The target is a DUF1128 family protein from Paenibacillus.

Target sequence: MDLTKPSQENVEYMIEGIKTKLKMASAAAMQASAFSVNNYEDILDVYEVTMGSDRLSISQVEALVSELGRLRQK

Starting minibinder sequence: SMKEEAKEVWEALHKAEVYYLKAGNDELAFEYAPTAVALEMIMEDRFGEEVIDELHEMAEEVVEEIEKLFEELENQ

Co-folded model of the target and the binder:
């Protein structure tokens, strides 16, 4: 997947990757289709932090999920 | 047990999240989602990865419960 190229397909790929990495059971608010290419760079930043970390603290995960909540809306 | 008590707390957080999403209030829903995910991490660490599967099943039940609530309100 070439994430340097913004697309809705890439947005949804990244959201699903985050959900899988975090093993989210409480993912009702994280439906991949609720995220827009309009926020692509910010979503990519969250994705890179989430996927690039060997070990995320509870506080880091809370912050990442909270930031995604902000990015869910246009 | 601590496991069952933790599951009850998680369920309450997730119900609030789903309720507010269904009501169209994403901002309030996201007051609960970060904490619910944090609790999932704590539970996995303390009770093992099996609890995550249990939470996924509970999440489906919560969604169904909240959908039935909204359906009932619409039929009044």
């Amino acid at each position: 997947m070439d994430l340097t190229k913004p697309s809705q397909e890439n947005v949804e790929y990244m959201i699903e990757g985050i959900k899988t990495k975090l093993k989210m059971a409480s993912a009702a608010a994280m439906q991949a289709s609720a995220f827009s290419v309009n926020n692509y760079e910010d979503i990519l930043d969250v994705y890179e932090v989430t996927m690039g970390s060997d070990r995320l603290s509870i506080s880091q995960v809370e912050a990442l999920v909270s930031e995604l909540g902000r990015l869910r809306q246009k | 047990s601590m496991k069952e008590e933790a599951k009850e707390v998680w369920e309450a957080l997730h119900k609030a999240e789903v309720y507010y999403l269904k009501a169209g209030n994403d901002e309030l829903a996201f007051e609960y989602a970060p904490t619910a995910v944090a609790l999932e991490m704590i539970m996995e660490d303390r009770f093992g990865e099996e609890v995550i599967d249990e939470l996924h099943e509970m999440a489906e039940e919560v969604v169904e419960e909240i959908e039935k609530l909204f359906e009932e309100l619409e039929n009044q």

Nothing here is measured; every structure and every effect on binding is a computed prediction.

## Variant 1

The binder changes are Pro34→Thr + His56→Phe. Pro34 rests against target Glu62, Val65 and Ser66; His56 touches target Ala25 and hydrogen-bonds to the Met24 backbone. Predicted binding outlook: likely positive. Both changes carry forward.

Thr34 keeps only target Glu62, while Phe56 lies along target Lys23, Met24 and Ala25. Broader nonpolar contact may outweigh the lost hydrogen bond, and removing proline may steady binder helix 2.

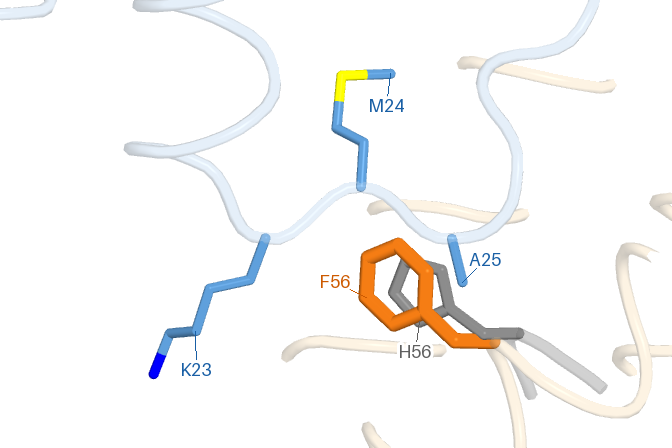
His56→Phe beside target Lys23, Met24 and Ala25, with the old side chain gray, the new one orange and target residues blue. Each close-up shows one of several predicted models, with close polar atoms joined by dashes; a bond that most other predictions lack is treated as absent in the text.

## Variant 2

Phe30→Tyr + Glu44→Asp alters binder helix 2. Phe30 contacts target Ala29, Met30, Val65, Leu68, Gly69 and Arg72; Glu44 forms a salt bridge with target Lys23. The pair is predicted to make the design a looser binder than the running best, which stays.

Asp44 keeps the bridge. Tyr30 hydrogen-bonds to the target Val65 backbone but loses Leu68, so its hydroxyl may seat the ring less well.

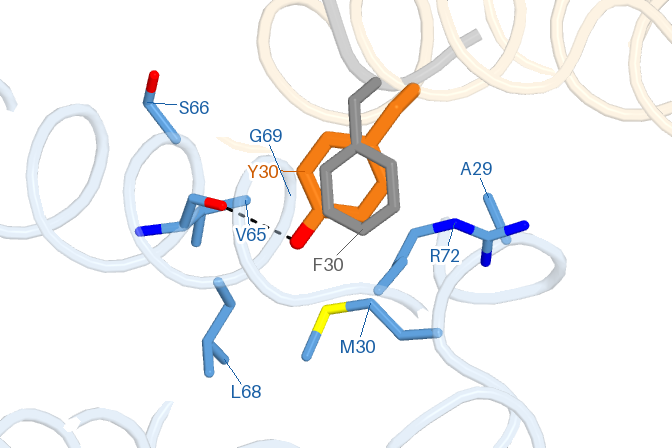
Phe30→Tyr among target Ala29, Met30, Val65, Leu68, Gly69 and Arg72.

## Variant 3

The binder takes Glu17→Ser + Glu49→Arg. Glu17 hydrogen-bonds to the backbone of target Ala28 and Ala29; Glu49 only grazes target Lys23. Swapped into the running best, these changes are expected to impair binding severely, and are dropped.

No reliable bound arrangement emerges. Serine is probably too short to reach the loop backbone, and arginine may repel the target lysine.

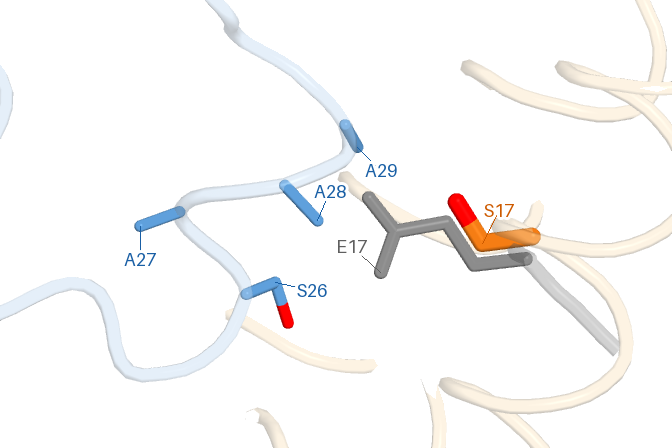
Glu17→Ser beside target Ser26 through Ala29.

## Variant 4

Phe30→Asn + Ala59→Ser replaces the binder ring lying between target Met30 and Leu68, and an alanine just brushing target Ala25. The variant is predicted to leave this binder far less able to bind the target, and is set aside.

Its placement is uncertain. Losing a broad aromatic surface to a small amide is a plausible cause, though the serine may contribute.

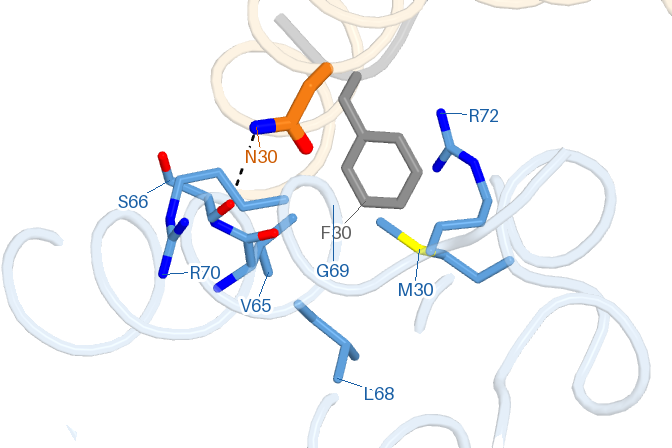
Phe30→Asn near target Met30, Val65, Leu68, Gly69 and Arg72.

## Variant 5

Leu55→Ile + Ala59→Glu changes residues of binder helix 3 that scarcely reach target Ala25. Computed binding outlook: likely strongly negative. The running best stands.

No dependable complex results, and the slight original contacts do not explain why. Glutamate may crowd the target loop, or branched isoleucine may disturb the binder's own packing.

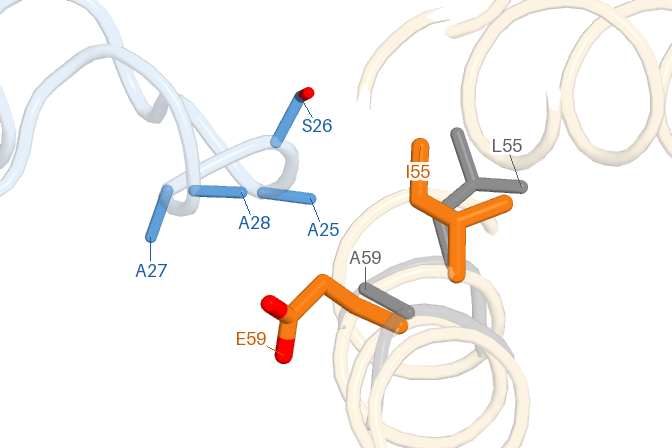
Leu55→Ile + Ala59→Glu near target Ala25 through Ala28.

## Variant 6

In Glu17→Gln + Met41→Ser, the binder's original glutamate holds the backbone of target Ala28 and Ala29, and its methionine lies against target Ile58 and Val61. As modelled, this likely makes a much looser binder than the running best, and is not kept.

The binding mode is unresolved. Neutral glutamine may accept backbone hydrogen bonds less strongly, while serine probably leaves the hydrophobic patch uncovered.

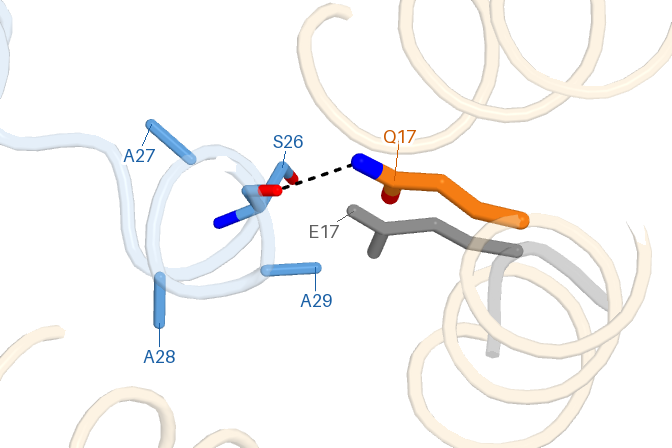
Glu17→Gln beside target Ser26 through Ala29.

## Variant 7

The binder changes are Thr34→Lys + Met41→Thr. Thr34 touches target Glu62; Met41 covers target Ile58 and Val61. Placed in the running best, they sharply impair predicted binding, and are discarded.

Lys34 meets target Val65 and Ser66 without pairing with Glu62. Thr41 reaches only target Ile58, and binder Val37 also loses target Val61. Uncovering that valine may account for much of the cost.

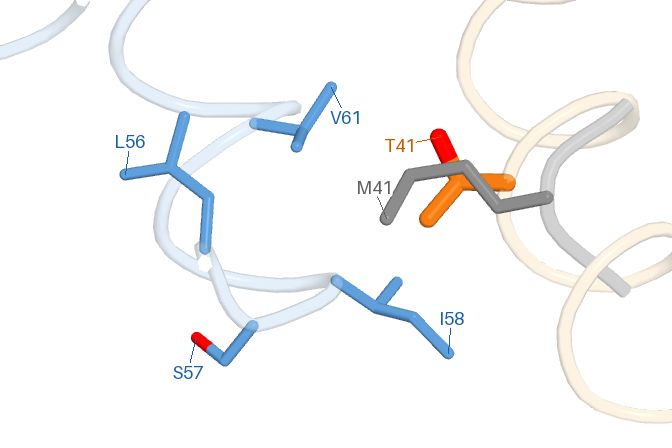
Met41→Thr near target Leu56, Ser57, Ile58 and Val61.

## Variant 8

The binder takes His14→Ser + Val37→Leu. His14 leans on target Ser26, and Val37 on target Met24 and Val61. The variant is expected to leave this binder better able to bind the target, and becomes the running best.

Ser14 hydrogen-bonds to target Ser26, and Leu37 keeps valine's partners. Binder Glu27 gains target Gln73, although binder Glu40 loses its bond to the target Ser26 backbone. The new hydrogen bond, fuller packing by leucine, or both could explain the gain.

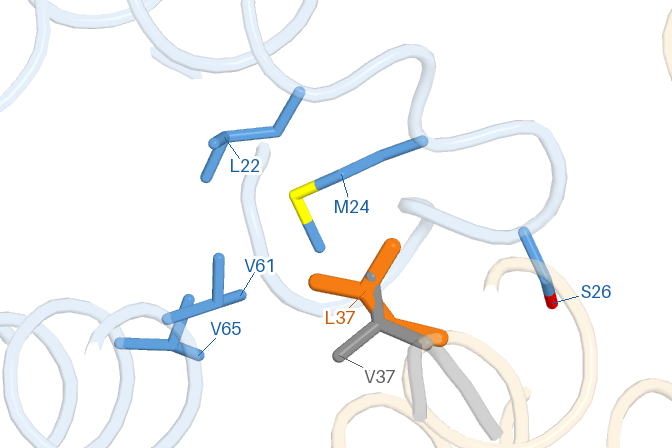
Val37→Leu among target Leu22, Met24, Val61 and Val65.

## Variant 9

Glu40→Met + Met41→Trp changes neighbours in binder helix 2. Glu40 hydrogen-bonds to the target Ala25 backbone; Met41 sits on target Ile58 and Val61. Predicted binding outlook: likely very negative. Neither is kept.

The binder cannot be placed reliably. Methionine cannot reproduce the carboxylate's hydrogen bonding, and tryptophan may be too bulky for its patch.

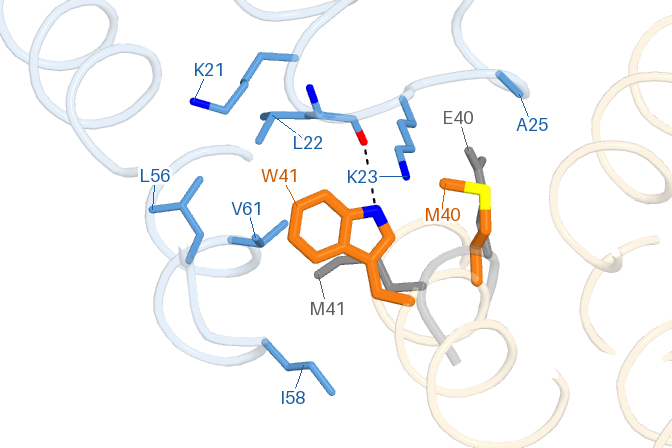
Glu40→Met + Met41→Trp near target Lys23, Ala25, Ile58 and Val61.

## Variant 10

The binder changes are Leu21→Lys + Phe30→Tyr. Leu21 covers target Ala28 and Ala29; Phe30 touches target Ala29, Met30, Val65, Leu68 and Gly69. The pair is predicted to make a far looser binder than the running best, which stays.

The new contacts are uncertain. Lysine probably suits the nonpolar alanines poorly, and tyrosine again brings a hydroxyl to a largely hydrophobic site.

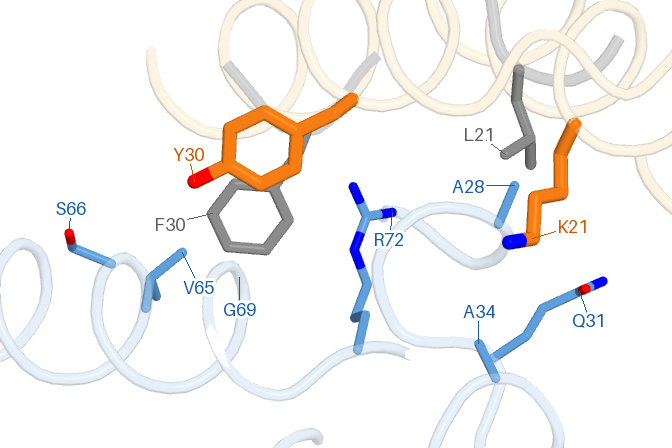
Leu21→Lys + Phe30→Tyr near target Ala28, Gln31, Val65, Gly69 and Arg72.

## Variant 11

The binder takes Val18→Met + Phe56→Leu. Val18 skims target Ala28; Phe56 spans target Lys23, Met24 and Ala25. Swapped into the running best, the changes greatly impair modelled binding, and are dropped.

Met18 remains marginal, and Leu56 retains only target Ala25. Lost ring coverage is a likely cost, though methionine could also strain the binder's fold.

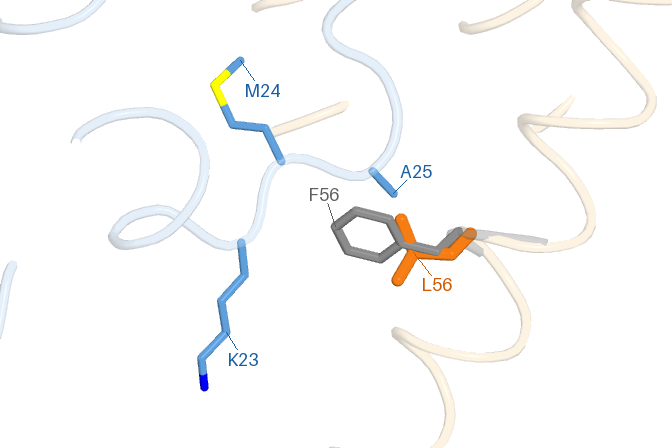
Phe56→Leu beside target Lys23, Met24 and Ala25.

## Variant 12

Val18→Met + Glu40→Ala replaces the binder valine at the edge of target Ala28 and the glutamate bonded to the target Ala25 backbone. The variant is computed to leave this binder much less able to bind the target, and is not adopted.

No trustworthy complex emerges. Alanine cannot supply the side-chain hydrogen bond, which may matter, but Met18 also appears in the previous large loss and could share the blame.

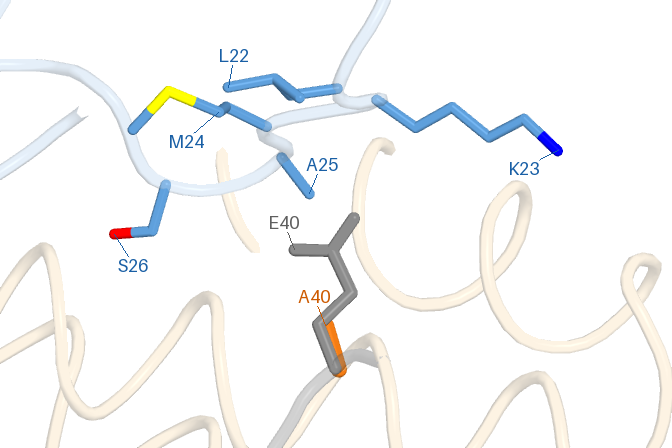
Glu40→Ala, laid onto the earlier design's pose, beside target Leu22 through Ser26.

## Variant 13

Trp10→His + Leu21→Pro alters binder helix 1. Trp10 covers target Ala25 and Ser26, and Leu21 target Ala28 and Ala29. Expected binding outlook: likely strongly negative. The running best is unchanged.

The bound position is unclear. Proline probably disrupts the helix facing the target loop, and histidine offers less surface than tryptophan.

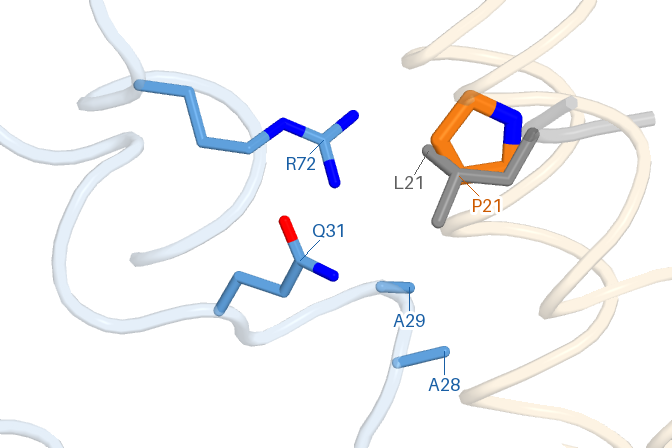
Leu21→Pro near target Ala28, Ala29, Gln31 and Arg72.

## Variant 14

The binder changes are Phe30→Trp + Ala33→Leu. Phe30 contacts target Ala29, Met30, Val65, Leu68 and Gly69; Ala33 hardly reaches target Ser26 and Ala29. The pair is predicted to make a much tighter binder than the running best, and both carry forward.

Trp30 keeps those partners, adds target Arg72 and hydrogen-bonds to the Val65 backbone. Leu33 meets target Met24, Ala27, Ala29 and Met30. The larger side chains appear to fill space along the target's loop and helix, though their shares cannot be separated.

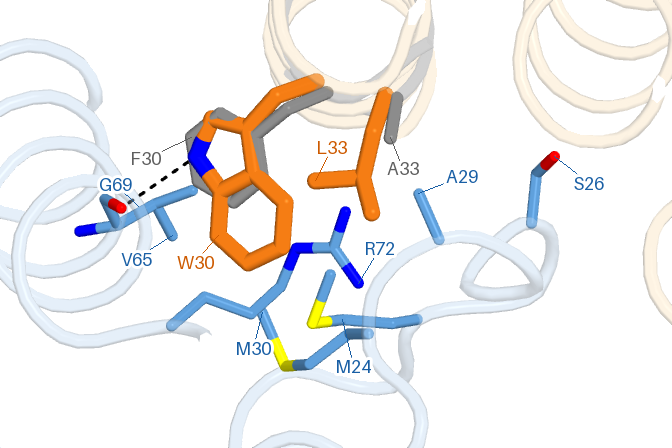
Phe30→Trp + Ala33→Leu among target Met24, Ala29, Met30, Val65, Gly69 and Arg72.

## Variant 15

The binder takes Trp30→Tyr + Leu33→Val. Trp30 stretches from target Ala29 and Met30 to the helix bearing Leu68; Leu33 touches target Met24, Ala27, Ala29 and Met30. Swapped into the running best, the changes are expected to impair binding, and are dropped.

Tyr30 hydrogen-bonds to the backbone of target Val65 and Gly69 but loses Leu68. Val33 keeps only target Ala29. Extra hydrogen bonding apparently does not repay the lost hydrophobic contact.

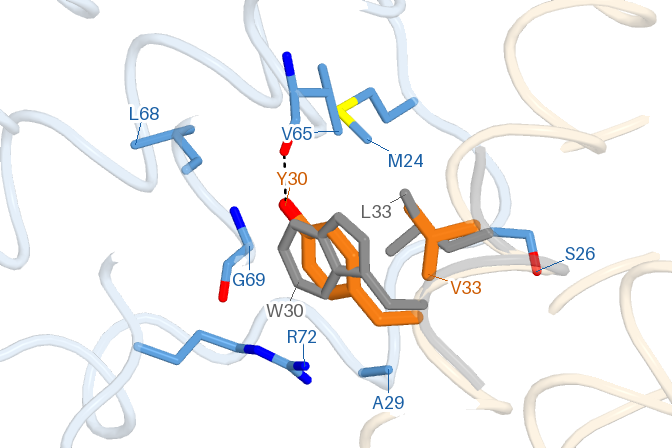
Trp30→Tyr + Leu33→Val among target Met24, Ala29, Val65, Leu68 and Gly69.

## Variant 16

Trp10→Tyr + Glu17→Leu alters binder helix 1. Trp10 rests on target Ala25 and Ser26; Glu17 hydrogen-bonds to target Ser26 and the Ala28 and Ala29 backbone. The variant is predicted to leave this binder far less able to bind the target, and is discarded.

Tyr10 hydrogen-bonds to target Ser26, which Leu17 merely touches, and binder Leu33 loses target Ala27 and Met30. This suggests that glutamate holds the loop in place for neighbouring side chains.

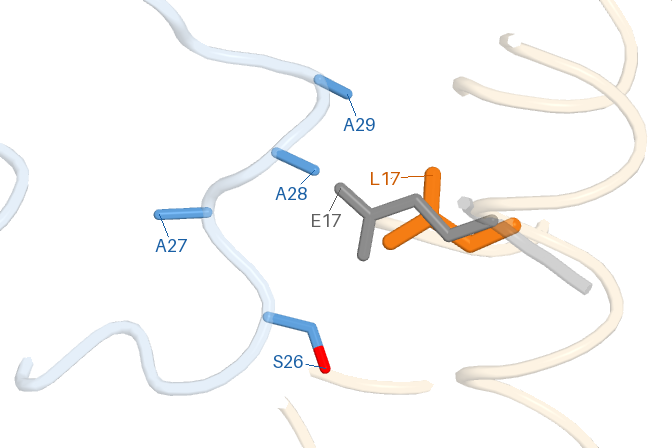
Glu17→Leu beside target Ser26 through Ala29.

## Variant 17

The binder changes are Met41→His + Phe56→Lys. Met41 contacts target Ile58 and Val61, and Phe56 target Lys23 through Ala25. Modelled binding outlook: likely very negative. The running best stands.

His41 keeps target Val61 and hydrogen-bonds to the Leu22 backbone, but loses Ile58. Lys56 touches only target Ala25. Both probably sacrifice useful nonpolar contact, and the lysine may repel target Lys23.

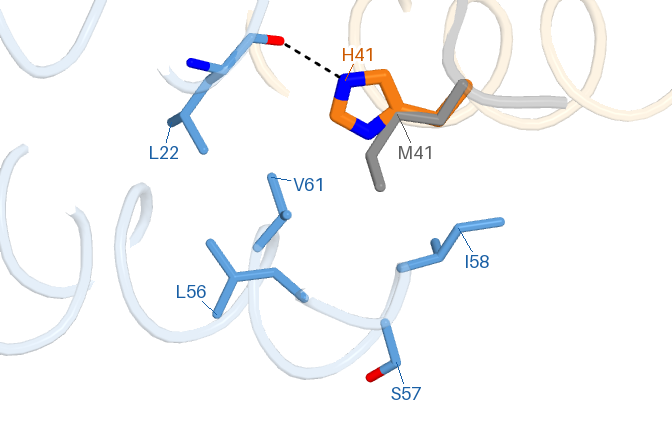
Met41→His near target Leu22, Ile58 and Val61.

## Variant 18

Leu37→Thr + Phe56→Lys replaces the binder leucine on target Met24 and Val61 and the ring along target Lys23 through Ala25. By prediction, this likely makes a looser binder than the running best, and is not kept.

Thr37 loses target Val61, and Lys56 again keeps only target Ala25. Reduced hydrophobic coverage is the likely cost, perhaps softened by a new salt bridge from binder Glu27 to target Arg72.

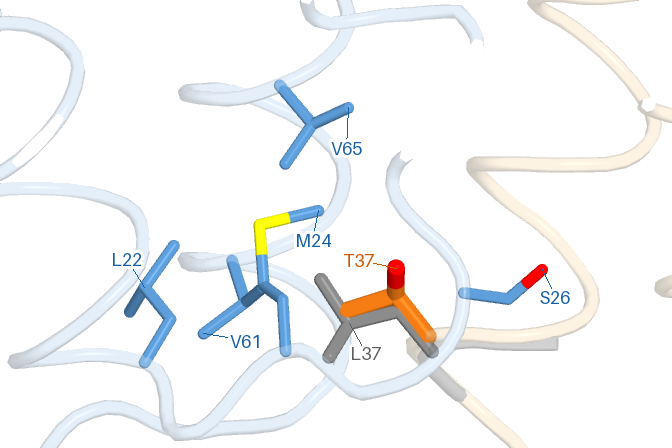
Leu37→Thr among target Leu22, Met24, Val61 and Val65.

## Variant 19

The binder takes Leu33→Val + Met41→Glu. Leu33 nestles against target Met24, Ala27, Ala29 and Met30; Met41 covers target Ile58 and Val61. Placed in the running best, the changes severely impair predicted binding, and are dropped.

No clear binding mode emerges. Val33 accompanies a milder loss in variant 15, which hints that a charge against the target's hydrophobic patch is especially costly.

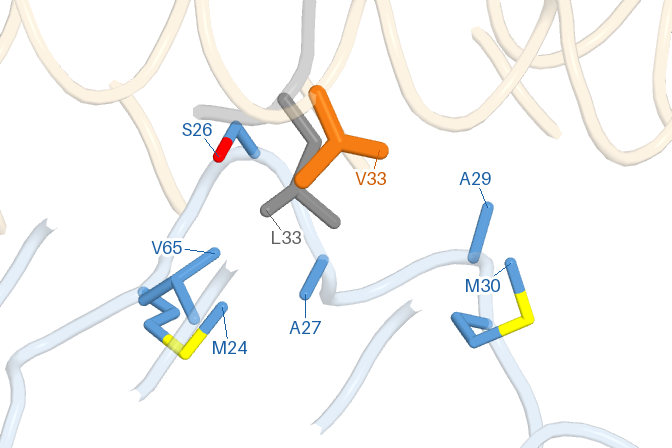
Leu33→Val near target Met24, Ala27, Ala29 and Met30.

## Overall best

Variant 14 is the overall best, predicted to bind far better than the start. It carries His14→Ser + Phe30→Trp + Ala33→Leu + Pro34→Thr + Val37→Leu + His56→Phe, and its interface is modelled with confidence.

Final sequence: SMKEEAKEVWEALSKAEVYYLKAGNDELAWEYLTTALALEMIMEDRFGEEVIDELFEMAEEVVEEIEKLFEELENQ

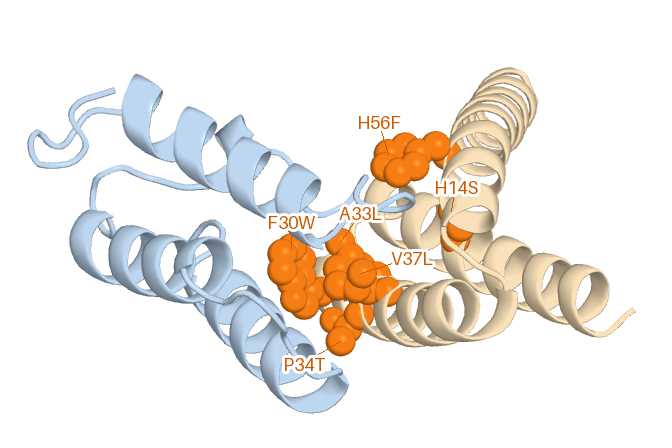
The whole final complex, with the target pale blue, the binder pale orange and side chains that differ from the start as orange spheres.

## What this target wants

The predictions favor a binder that hydrogen-bonds to the target loop from Ala25 to Ala29 while covering the nonpolar surface beside it. Every change comes paired with another, so preferences at single positions are inferences.

On the polar side, they favor binder Glu17 and Glu40 against the loop backbone, and Ser14 beside target Ser26. Binder Glu44 and Glu49 complement target Lys23.

For packing, they favor binder Trp30 reaching from the target loop to Val65 and Leu68, Leu33 against target Met24 and Met30, Leu37 on target Met24 and Val61, and flexible, nonpolar Met41 on target Ile58 and Val61. Binder Trp10, Leu21 and Phe56 cover the loop, and Thr34 sits by target Glu62.

They disfavor replacing the loop-binding glutamates, shrinking or charging the hydrophobic side chains, and placing proline in the contact helices. Tyrosine at binder position 30 and polar or very bulky residues at 41 appear only in variants with weaker predicted binding. At those positions, a new hydrogen bond does not seem to compensate for lost packing.